A helical minibinder against a bacterial EF-Tu C-terminal domain

The starting design is a helical minibinder of 71 residues, and the modelling cannot place it on its target with any certainty. That target is a bacterial protein containing the C-terminal domain of translation elongation factor EF-Tu/EF1A, and the sequence shown may represent only one of its domains. Structures and binding effects alike are computed, so experiments might tell a different story.

Target: MFSFTDNLDIVDNKPIVVLAKIAMAPTDKGGRIGPFTKGLRPNHNFGSEEDRIFYIGQIEVPESEWVYPGETRELSITFLNARGLAEMLTPGRTWRIQEGPKLIGTGTVIAIE

Starting design: MEKTLLELLKETLEDLEKRGYKDKKAVKEFREAIEEGDFSSAISYFSYIAEEDESPEYEKLWDEIEKFIFN

Predicted complex (target, then binder):
């Protein structure tokens, strides 16, 4: 049977907010050509390039700020709490930040908020 | 709104199955998440598929999902 509140299944699993070190790959090492701001929602791959384990998370770039290729920032990530995610989000855990197959950076969990 | 998120995800799954989408594991996981009512996981698998497929139709669907969920 269908449940309309399925749209808010995400709400049933409260989002997980982490503070993370976000290290953007330099453009000349295959990263993005340009910077990004709030609204970029890359693929957060907690697996490998070949065996991908994707989760959805919004990188919380402060209003009017930009994050540039080659830059390292400490930023909050608001993750949709999908099956399996909570067990992986531990301090020190690293993951690949991708736009499709393109590796644009890496994240390292600092703290779970 | 005309369709629910679940209806949109089911339509997407049917399309992927009909055209024999290459990543059979991803389609299987997407189906299982939908059938189990684990829509957070289903959205995550769709995000992966949309990125890998590069279909304009799926990019448009992702934009609608994003707007609905995050705004």
């Amino acid at each position: 049977m269908f449940s309309f509140t399925d749209n808010l299944d995400i709400v049933d699993n409260k989002p997980i907010v982490v503070l993370a070190k976000i290290a953007m790959a330099p453009t000349d090492k295959g990263g993005r050509i340009g910077p990004f701001t709030k609204g970029l929602r890359p693929n957060h791959n907690f697996g490998s390039e070949e065996d991908r384990i994707f989760y959805i998370g919004q990188i919380e770039v402060p209003e009017s700020e930009w994050v540039y290729p080659g830059e390292t920032r400490e930023l909050s990530i608001t993750f949709l709490n999908a099956r399996g995610l909570a067990e992986m989000l531990t301090p020190g855990r690293t993951w690949r930040i991708q736009e499709g197959p393109k590796l644009i950076g890496t994240g390292t969990v600092i703290a779970i908020e | 709104m005309e369709k629910t998120l679940l209806e949109l995800l089911k339509e997407t799954l049917e399309d992927l199955e009909k055209r024999g989408y290459k990543d059979k594991k991803a389609v299987k996981e997407f189906r299982e998440a939908i059938e189990e009512g684990d829509f957070s996981s289903a959205i995550s698998y769709f995000s992966y598929i949309a990125e890998e497929d590069e279909s304009p139709e799926y990019e448009k669907l992702w934009d609608e999902i994003e707007k609905f969920i995050f705004n």

Each mutant is built on the best design so far, called the incumbent, and compared with it. Target residues are labelled as such, and all others belong to the binder.

The first mutant combines L6F in helix 1 with I69F in helix 4. Neither original residue has a known partner, since the starting design has no settled placement. For binding to the target, the pair is predicted to be inconsequential. The mutant cannot be placed reliably either, so nothing can be said about what its two new rings touch.

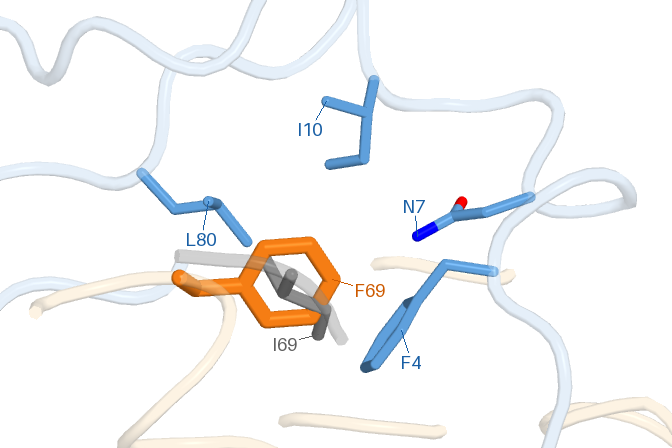
I69F near target F4, N7, I10 and L80, with the old binder laid onto the new pose; in all close-ups the old side chain is gray, the new one orange and target residues blue. The close-ups each come from a single predicted structure, whose polar contacts are dashed; the text counts only contacts that most of the models share.

I69V shortens the same helix 4 isoleucine, whose contacts are undefined, by one carbon. The substitution is binding-neutral in the model. The valine rests against target L80, a reasonable pairing of aliphatic side chains, but this brings no advantage and the starting design remains the incumbent.

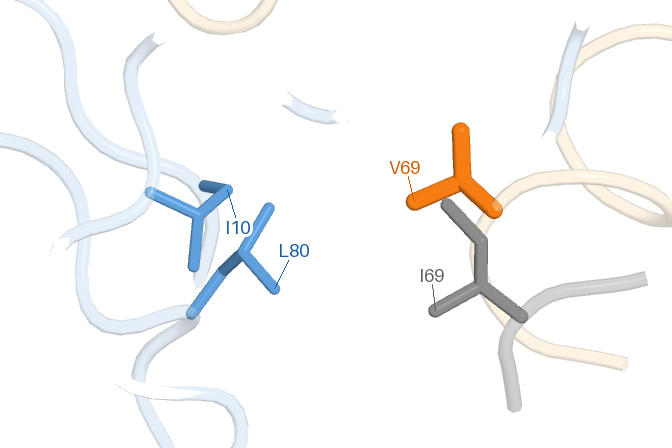
I69V beside target I10 and L80.

D38E lengthens an acid in the loop before helix 3, and the accompanying S47D adds an acid within that helix. Neither old residue has an assignable contact. The modelled interface after these substitutions is plausibly as stable as before. E38 lies against target R83 and forms a salt bridge with it, while D47 only grazes target R41, P42 and N43. The new ion pair is not enough for the mutant to displace the incumbent.

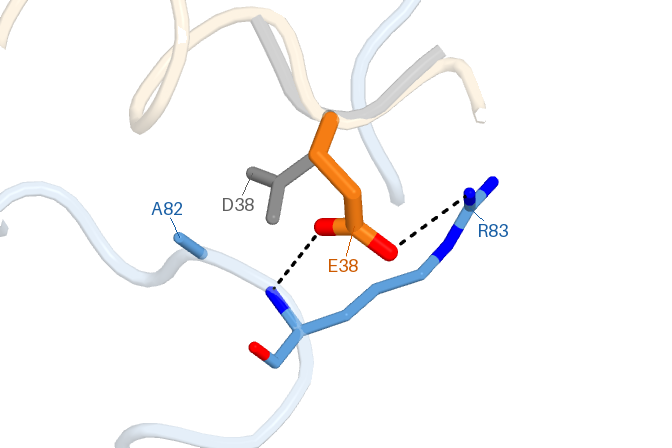
D38E near target A82 and R83, with the old binder superposed on the new pose.

T4Y puts a large aromatic residue in the loop preceding helix 1, replacing a threonine with no defined partner. With T4Y, predicted binding holds steady. The binder's placement remains uncertain, and the tyrosine is not kept.

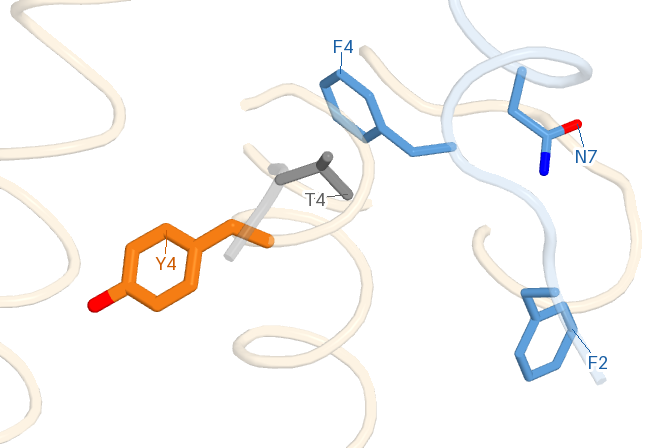
T4Y with target F2, F4 and N7.

L6F returns, now with E52L in helix 3, again at positions with no established contacts. For binding to the target, the combination is computed to make little difference. F6 finds no consistent partner, and L52 leans on target P101. Leucine suits a proline ring, but the contact is apparently too little to anchor the binder, and the incumbent stands.

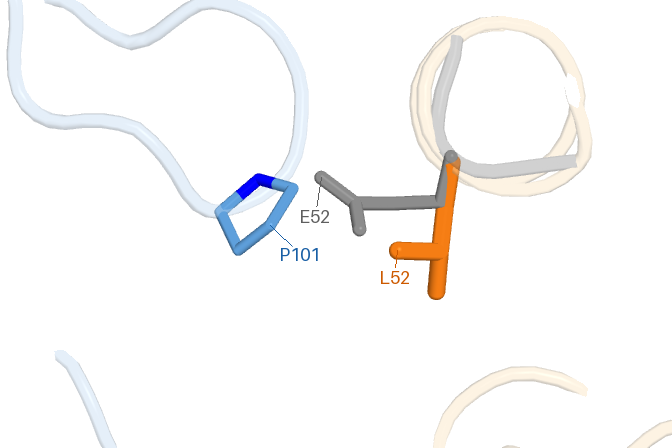
E52L next to target P101, with the old binder overlaid on the new pose.

E36M exchanges a helix 2 glutamate, also without a known partner, for a flexible nonpolar side chain. It is predicted to be binding-neutral. The model still settles on no particular arrangement of the two proteins, and the methionine is dropped.

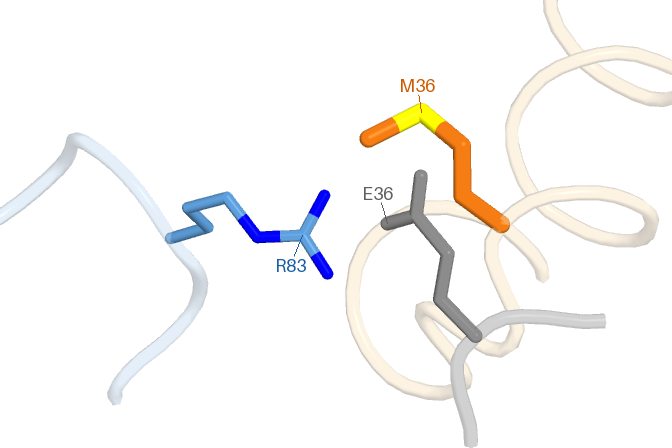
E36M and target R83.

S40L replaces a small polar residue near the start of helix 3, whose contacts are likewise undefined. The modelled interface after S40L is plausibly far more stable, and this mutant becomes the incumbent. The leucine nestles against target I10 and A82, nonpolar residues from two loops that are distant in sequence. It probably supplies a hydrophobic anchor that serine cannot, burying enough surface to favor one docking arrangement. From this incumbent onward, contacts can be compared before and after a substitution.

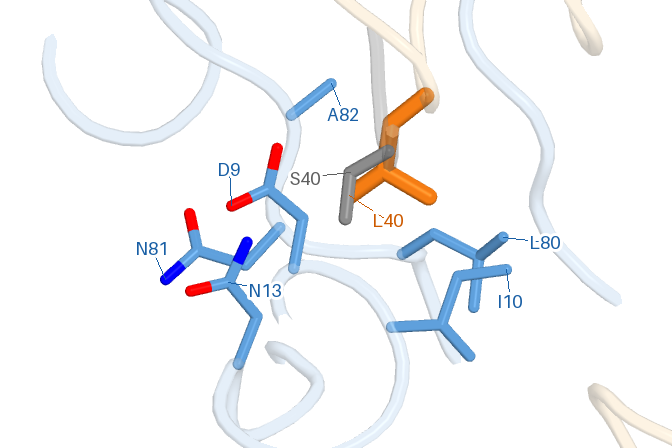
S40L among target D9, I10, N13, L80, N81 and A82.

E66Q removes the charge from a helix 4 glutamate that lies against target R41 and forms a salt bridge with it. With E66Q, predicted binding improves, and the glutamine is carried forward. Q66 stays against the arginine and hydrogen-bonds to it. Elsewhere, a close approach of like charges between binder E51 and target E99 disappears. The gain may reflect that relief, together with the smaller cost of stripping water from a neutral amide than from a carboxylate.

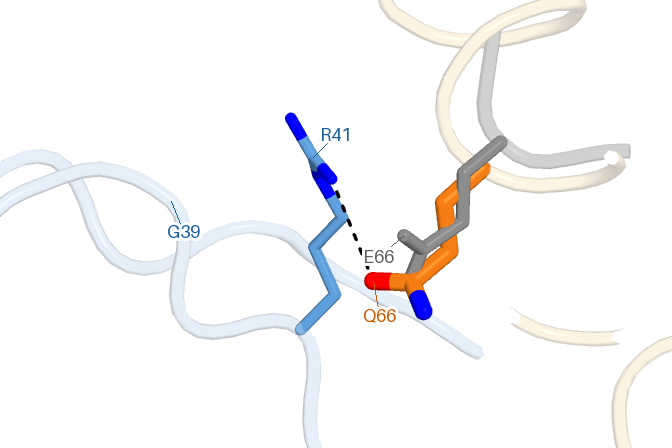
E66Q with target G39 and R41.

F39L and F68I together exchange two aromatic rings for aliphatic side chains. F39, in helix 3, only brushes target D9, whereas F68, in helix 4, contacts target F4 and I10. For binding to the target, the pair is predicted to be beneficial, and both enter the incumbent. L39 meets target N7 and I10, and I68 meets target F2 and F4. L40 gains target L80, and I43 and S44 reach target I56, although S44 loses hydrogen bonds to target N43 and I56 and E2 leaves target S3. The smaller side chains may fit the target's N-terminal segment better, but neither substitution is tested alone, so the credit cannot be divided.

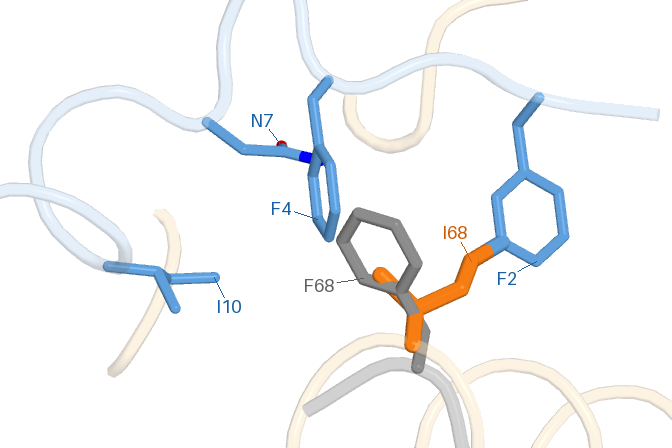
F68I among target F2, F4, N7 and I10.

S47N alters a helix 3 serine that hydrogen-bonds to target N43. It is a predicted gain for binding and joins the incumbent. The asparagine keeps that bond and also lies against target I56. S44 recovers its hydrogen bonds to target N43 and the backbone of target I56, and W62 reaches that isoleucine. In exchange, I43 and S44 give up their packing against it, and L40 leaves target I10. The longer amide seems to seat the helix better against the target's strands. The aspartate tried here earlier is no fair comparison, since it came with a second substitution in a poorly placed binder.

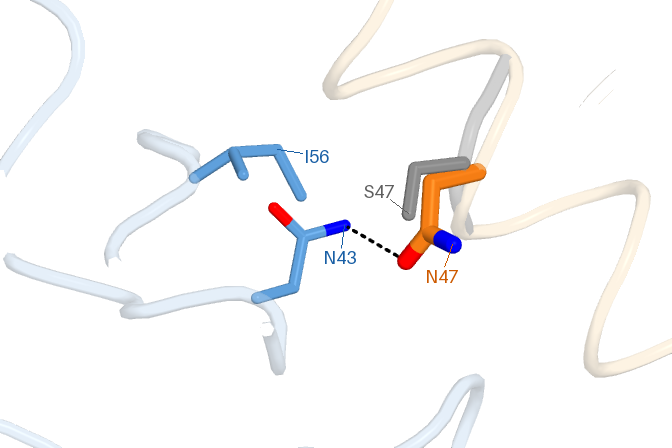
S47N beside target N43 and I56.

K25E reverses a charge in helix 2. The lysine hydrogen-bonds to the backbone of target E50 and lies along target R52, despite their like charges. The modelled interface after K25E is plausibly far less stable, and the lysine stays. E25 hardly reaches the arginine. D23 and D38 gain salt bridges to target R52 and R83 respectively, but E29 loses its own to target R52, and S44 loses its hydrogen bonds. Glutamate cannot donate to a backbone carbonyl, and it is probably unwelcome beside the acidic run of target E49, E50 and D51. The whole loop appears to matter more than its one arginine.

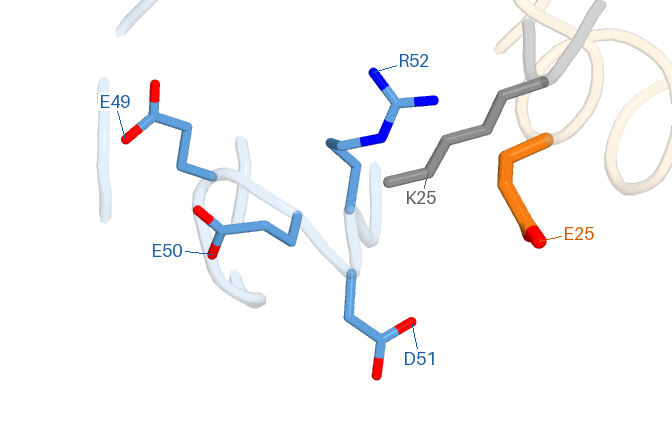
K25E with target E49, E50, D51 and R52.

F70W enlarges a ring near the end of helix 4 that contacts target R41, I56, Q58 and L80. With F70W, computed binding holds steady. The tryptophan touches the same residues, which suggests that the site has room for a larger ring but offers it nothing extra. The incumbent retains phenylalanine.

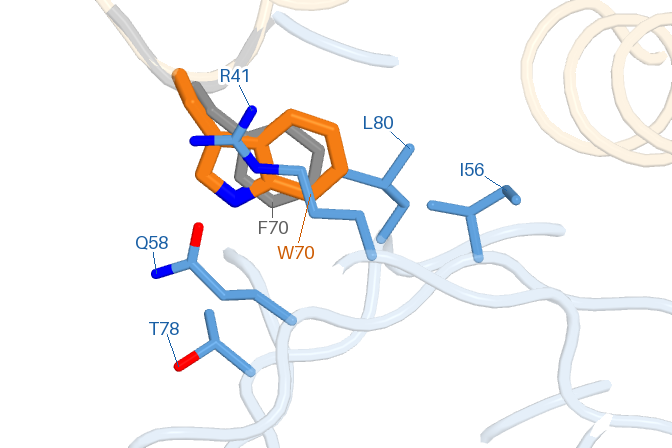
F70W among target R41, I56, Q58, T78 and L80.

Y45L replaces a helix 3 tyrosine that rests on target F54 and hydrogen-bonds to the backbone of target R52 and F54. For binding to the target, the substitution is predicted to be very harmful, and it is rejected. Leucine still touches target F54 but has no hydroxyl to make the bonds. K25 also moves off target R52, while L40 regains target I10. Nonpolar contact alone appears insufficient here, probably because the tyrosine both covers the phenylalanine and satisfies the neighboring backbone.

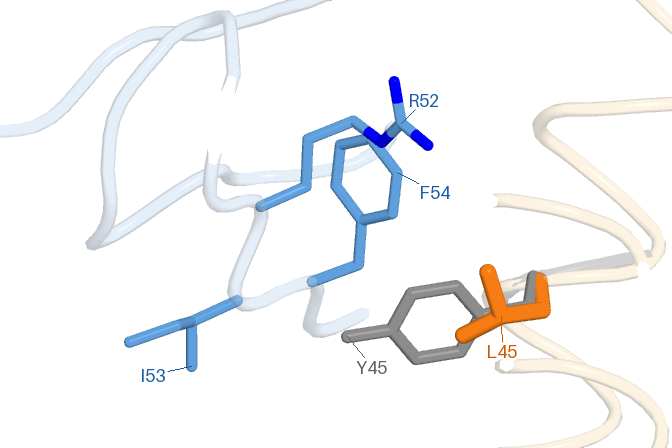
Y45L beside target R52, I53 and F54.

D38R reverses the charge of the loop aspartate, which in the incumbent hydrogen-bonds to the backbone of target R83. It is a predicted loss for binding, so the aspartate remains. R38 lies against target R83 without that bond, and a new hydrogen bond from the L40 backbone to target D9 does not compensate. An acid probably suits this spot because it can accept a bond from a backbone amide and complement the arginine. The earlier D38E mutant, which kept the charge, showed no penalty, though in a different background.

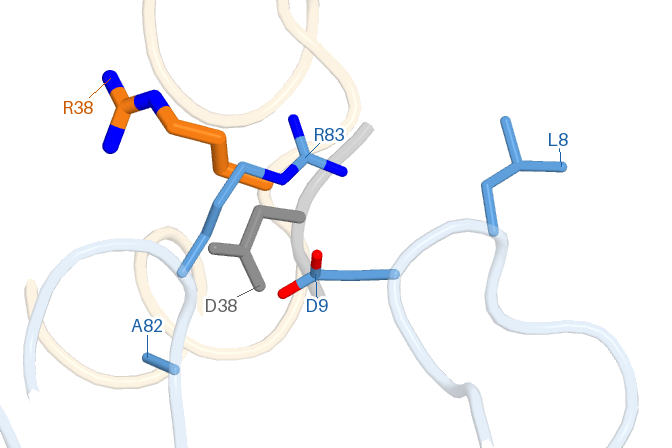
D38R near target L8, D9, A82 and R83.

A50V adds bulk to a helix 3 alanine that has no persistent contact with the target. The modelled interface after A50V is plausibly just as stable. The valine finds no partner either, as expected of a position outside the contact surface, and the incumbent is unchanged.

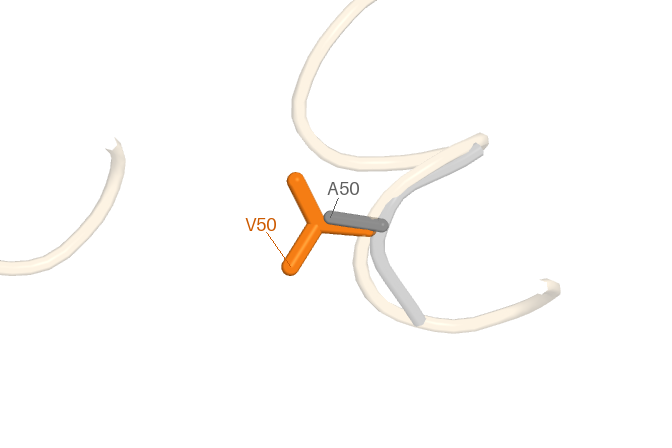
A50V, with no target residue close enough to be drawn.

D38R and Y45L are next made together, replacing the aspartate bonded to the backbone of target R83 and the tyrosine that engages target R52 and F54. With both, predicted binding weakens sharply, and the mutant is discarded. R38 now lies against target D9, and L45 keeps only the nonpolar contact with target F54. The backbone of G37 and L39 gains hydrogen bonds along target N7, L8 and D9, but K25 leaves target R52 and S44 loses its bond to target I56. Each substitution is unfavorable alone, and the rearranged loop evidently cannot rescue them.

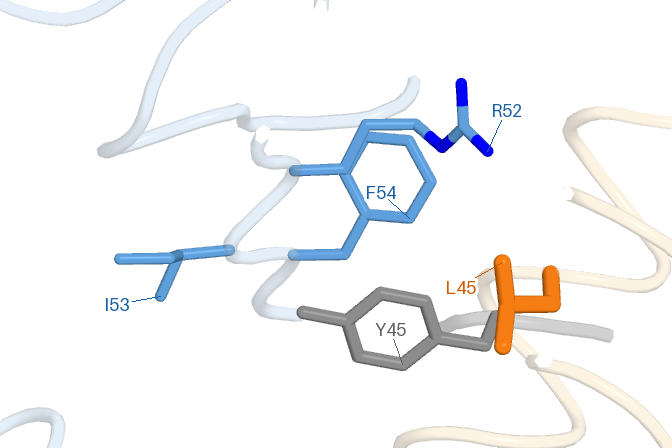
Y45L in the double mutant, with target R52, I53 and F54.

I43G removes a helix 3 side chain that sits against target L80. For binding to the target, I43G is computed to be strongly harmful, and the isoleucine is retained. Glycine makes only glancing contact with target I56, and both the S44 hydrogen bond and the N47 packing to that residue are lost. A new bond from the E36 backbone to target R83 does not offset this. The likely causes are a gap in the nonpolar center of the interface and glycine's tendency to loosen a helix.

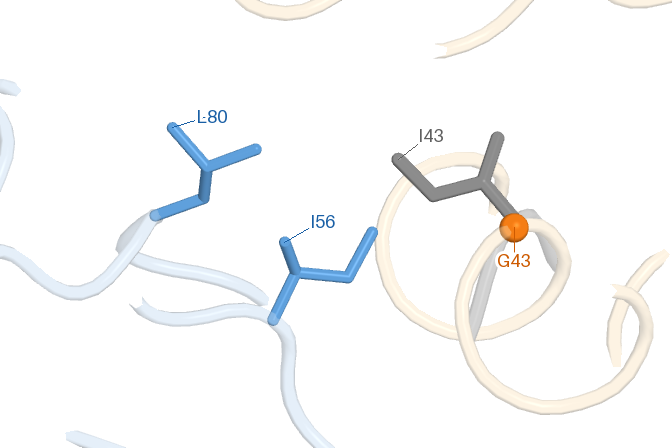
I43G with target I56 and L80.

The best design overall carries F39L, S40L, S47N, E66Q and F68I. Its predicted binding is far better than that of the starting design, and its interface is modelled with confidence.

Final design: MEKTLLELLKETLEDLEKRGYKDKKAVKEFREAIEEGDLLSAISYFNYIAEEDESPEYEKLWDEIQKIIFN

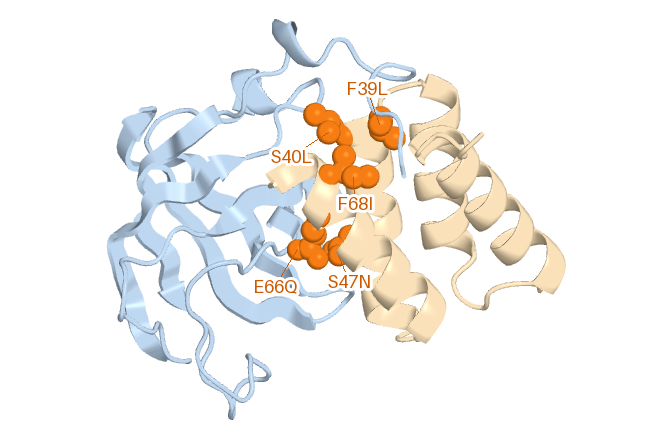
The final complex, with the target pale blue, the binder pale orange and side chains that differ from the start shown as orange spheres.

The predictions favor a nonpolar center carried by helix 3. Leucine at position 40 covers target L8, L80, N81 and A82, and isoleucine at 43 shares target L80. Around them, aliphatic L39, I68 and I69, along with L5 and L8 of helix 1, meet the target's N-terminal segment, notably target F2 and F4. Position 70 accepts either phenylalanine or tryptophan over target I56 and L80.

Beside this center, the predictions favor specific hydrogen bonds, many to the target's backbone. These call for tyrosine at 45 against target R52 and F54, lysine at 25 toward target E50, and aspartate at 38 toward target R83. Neutral amides are preferred at 47 and 66, facing target N43 and R41. S44, Y48 and E29 add further polar contacts, though they are never varied. The changes to avoid are a return to serine at 40, loss of the side chain at 43, a purely aliphatic residue at 45, and charge reversal at 25 or 38, even where an opposite charge on the target seems to invite it.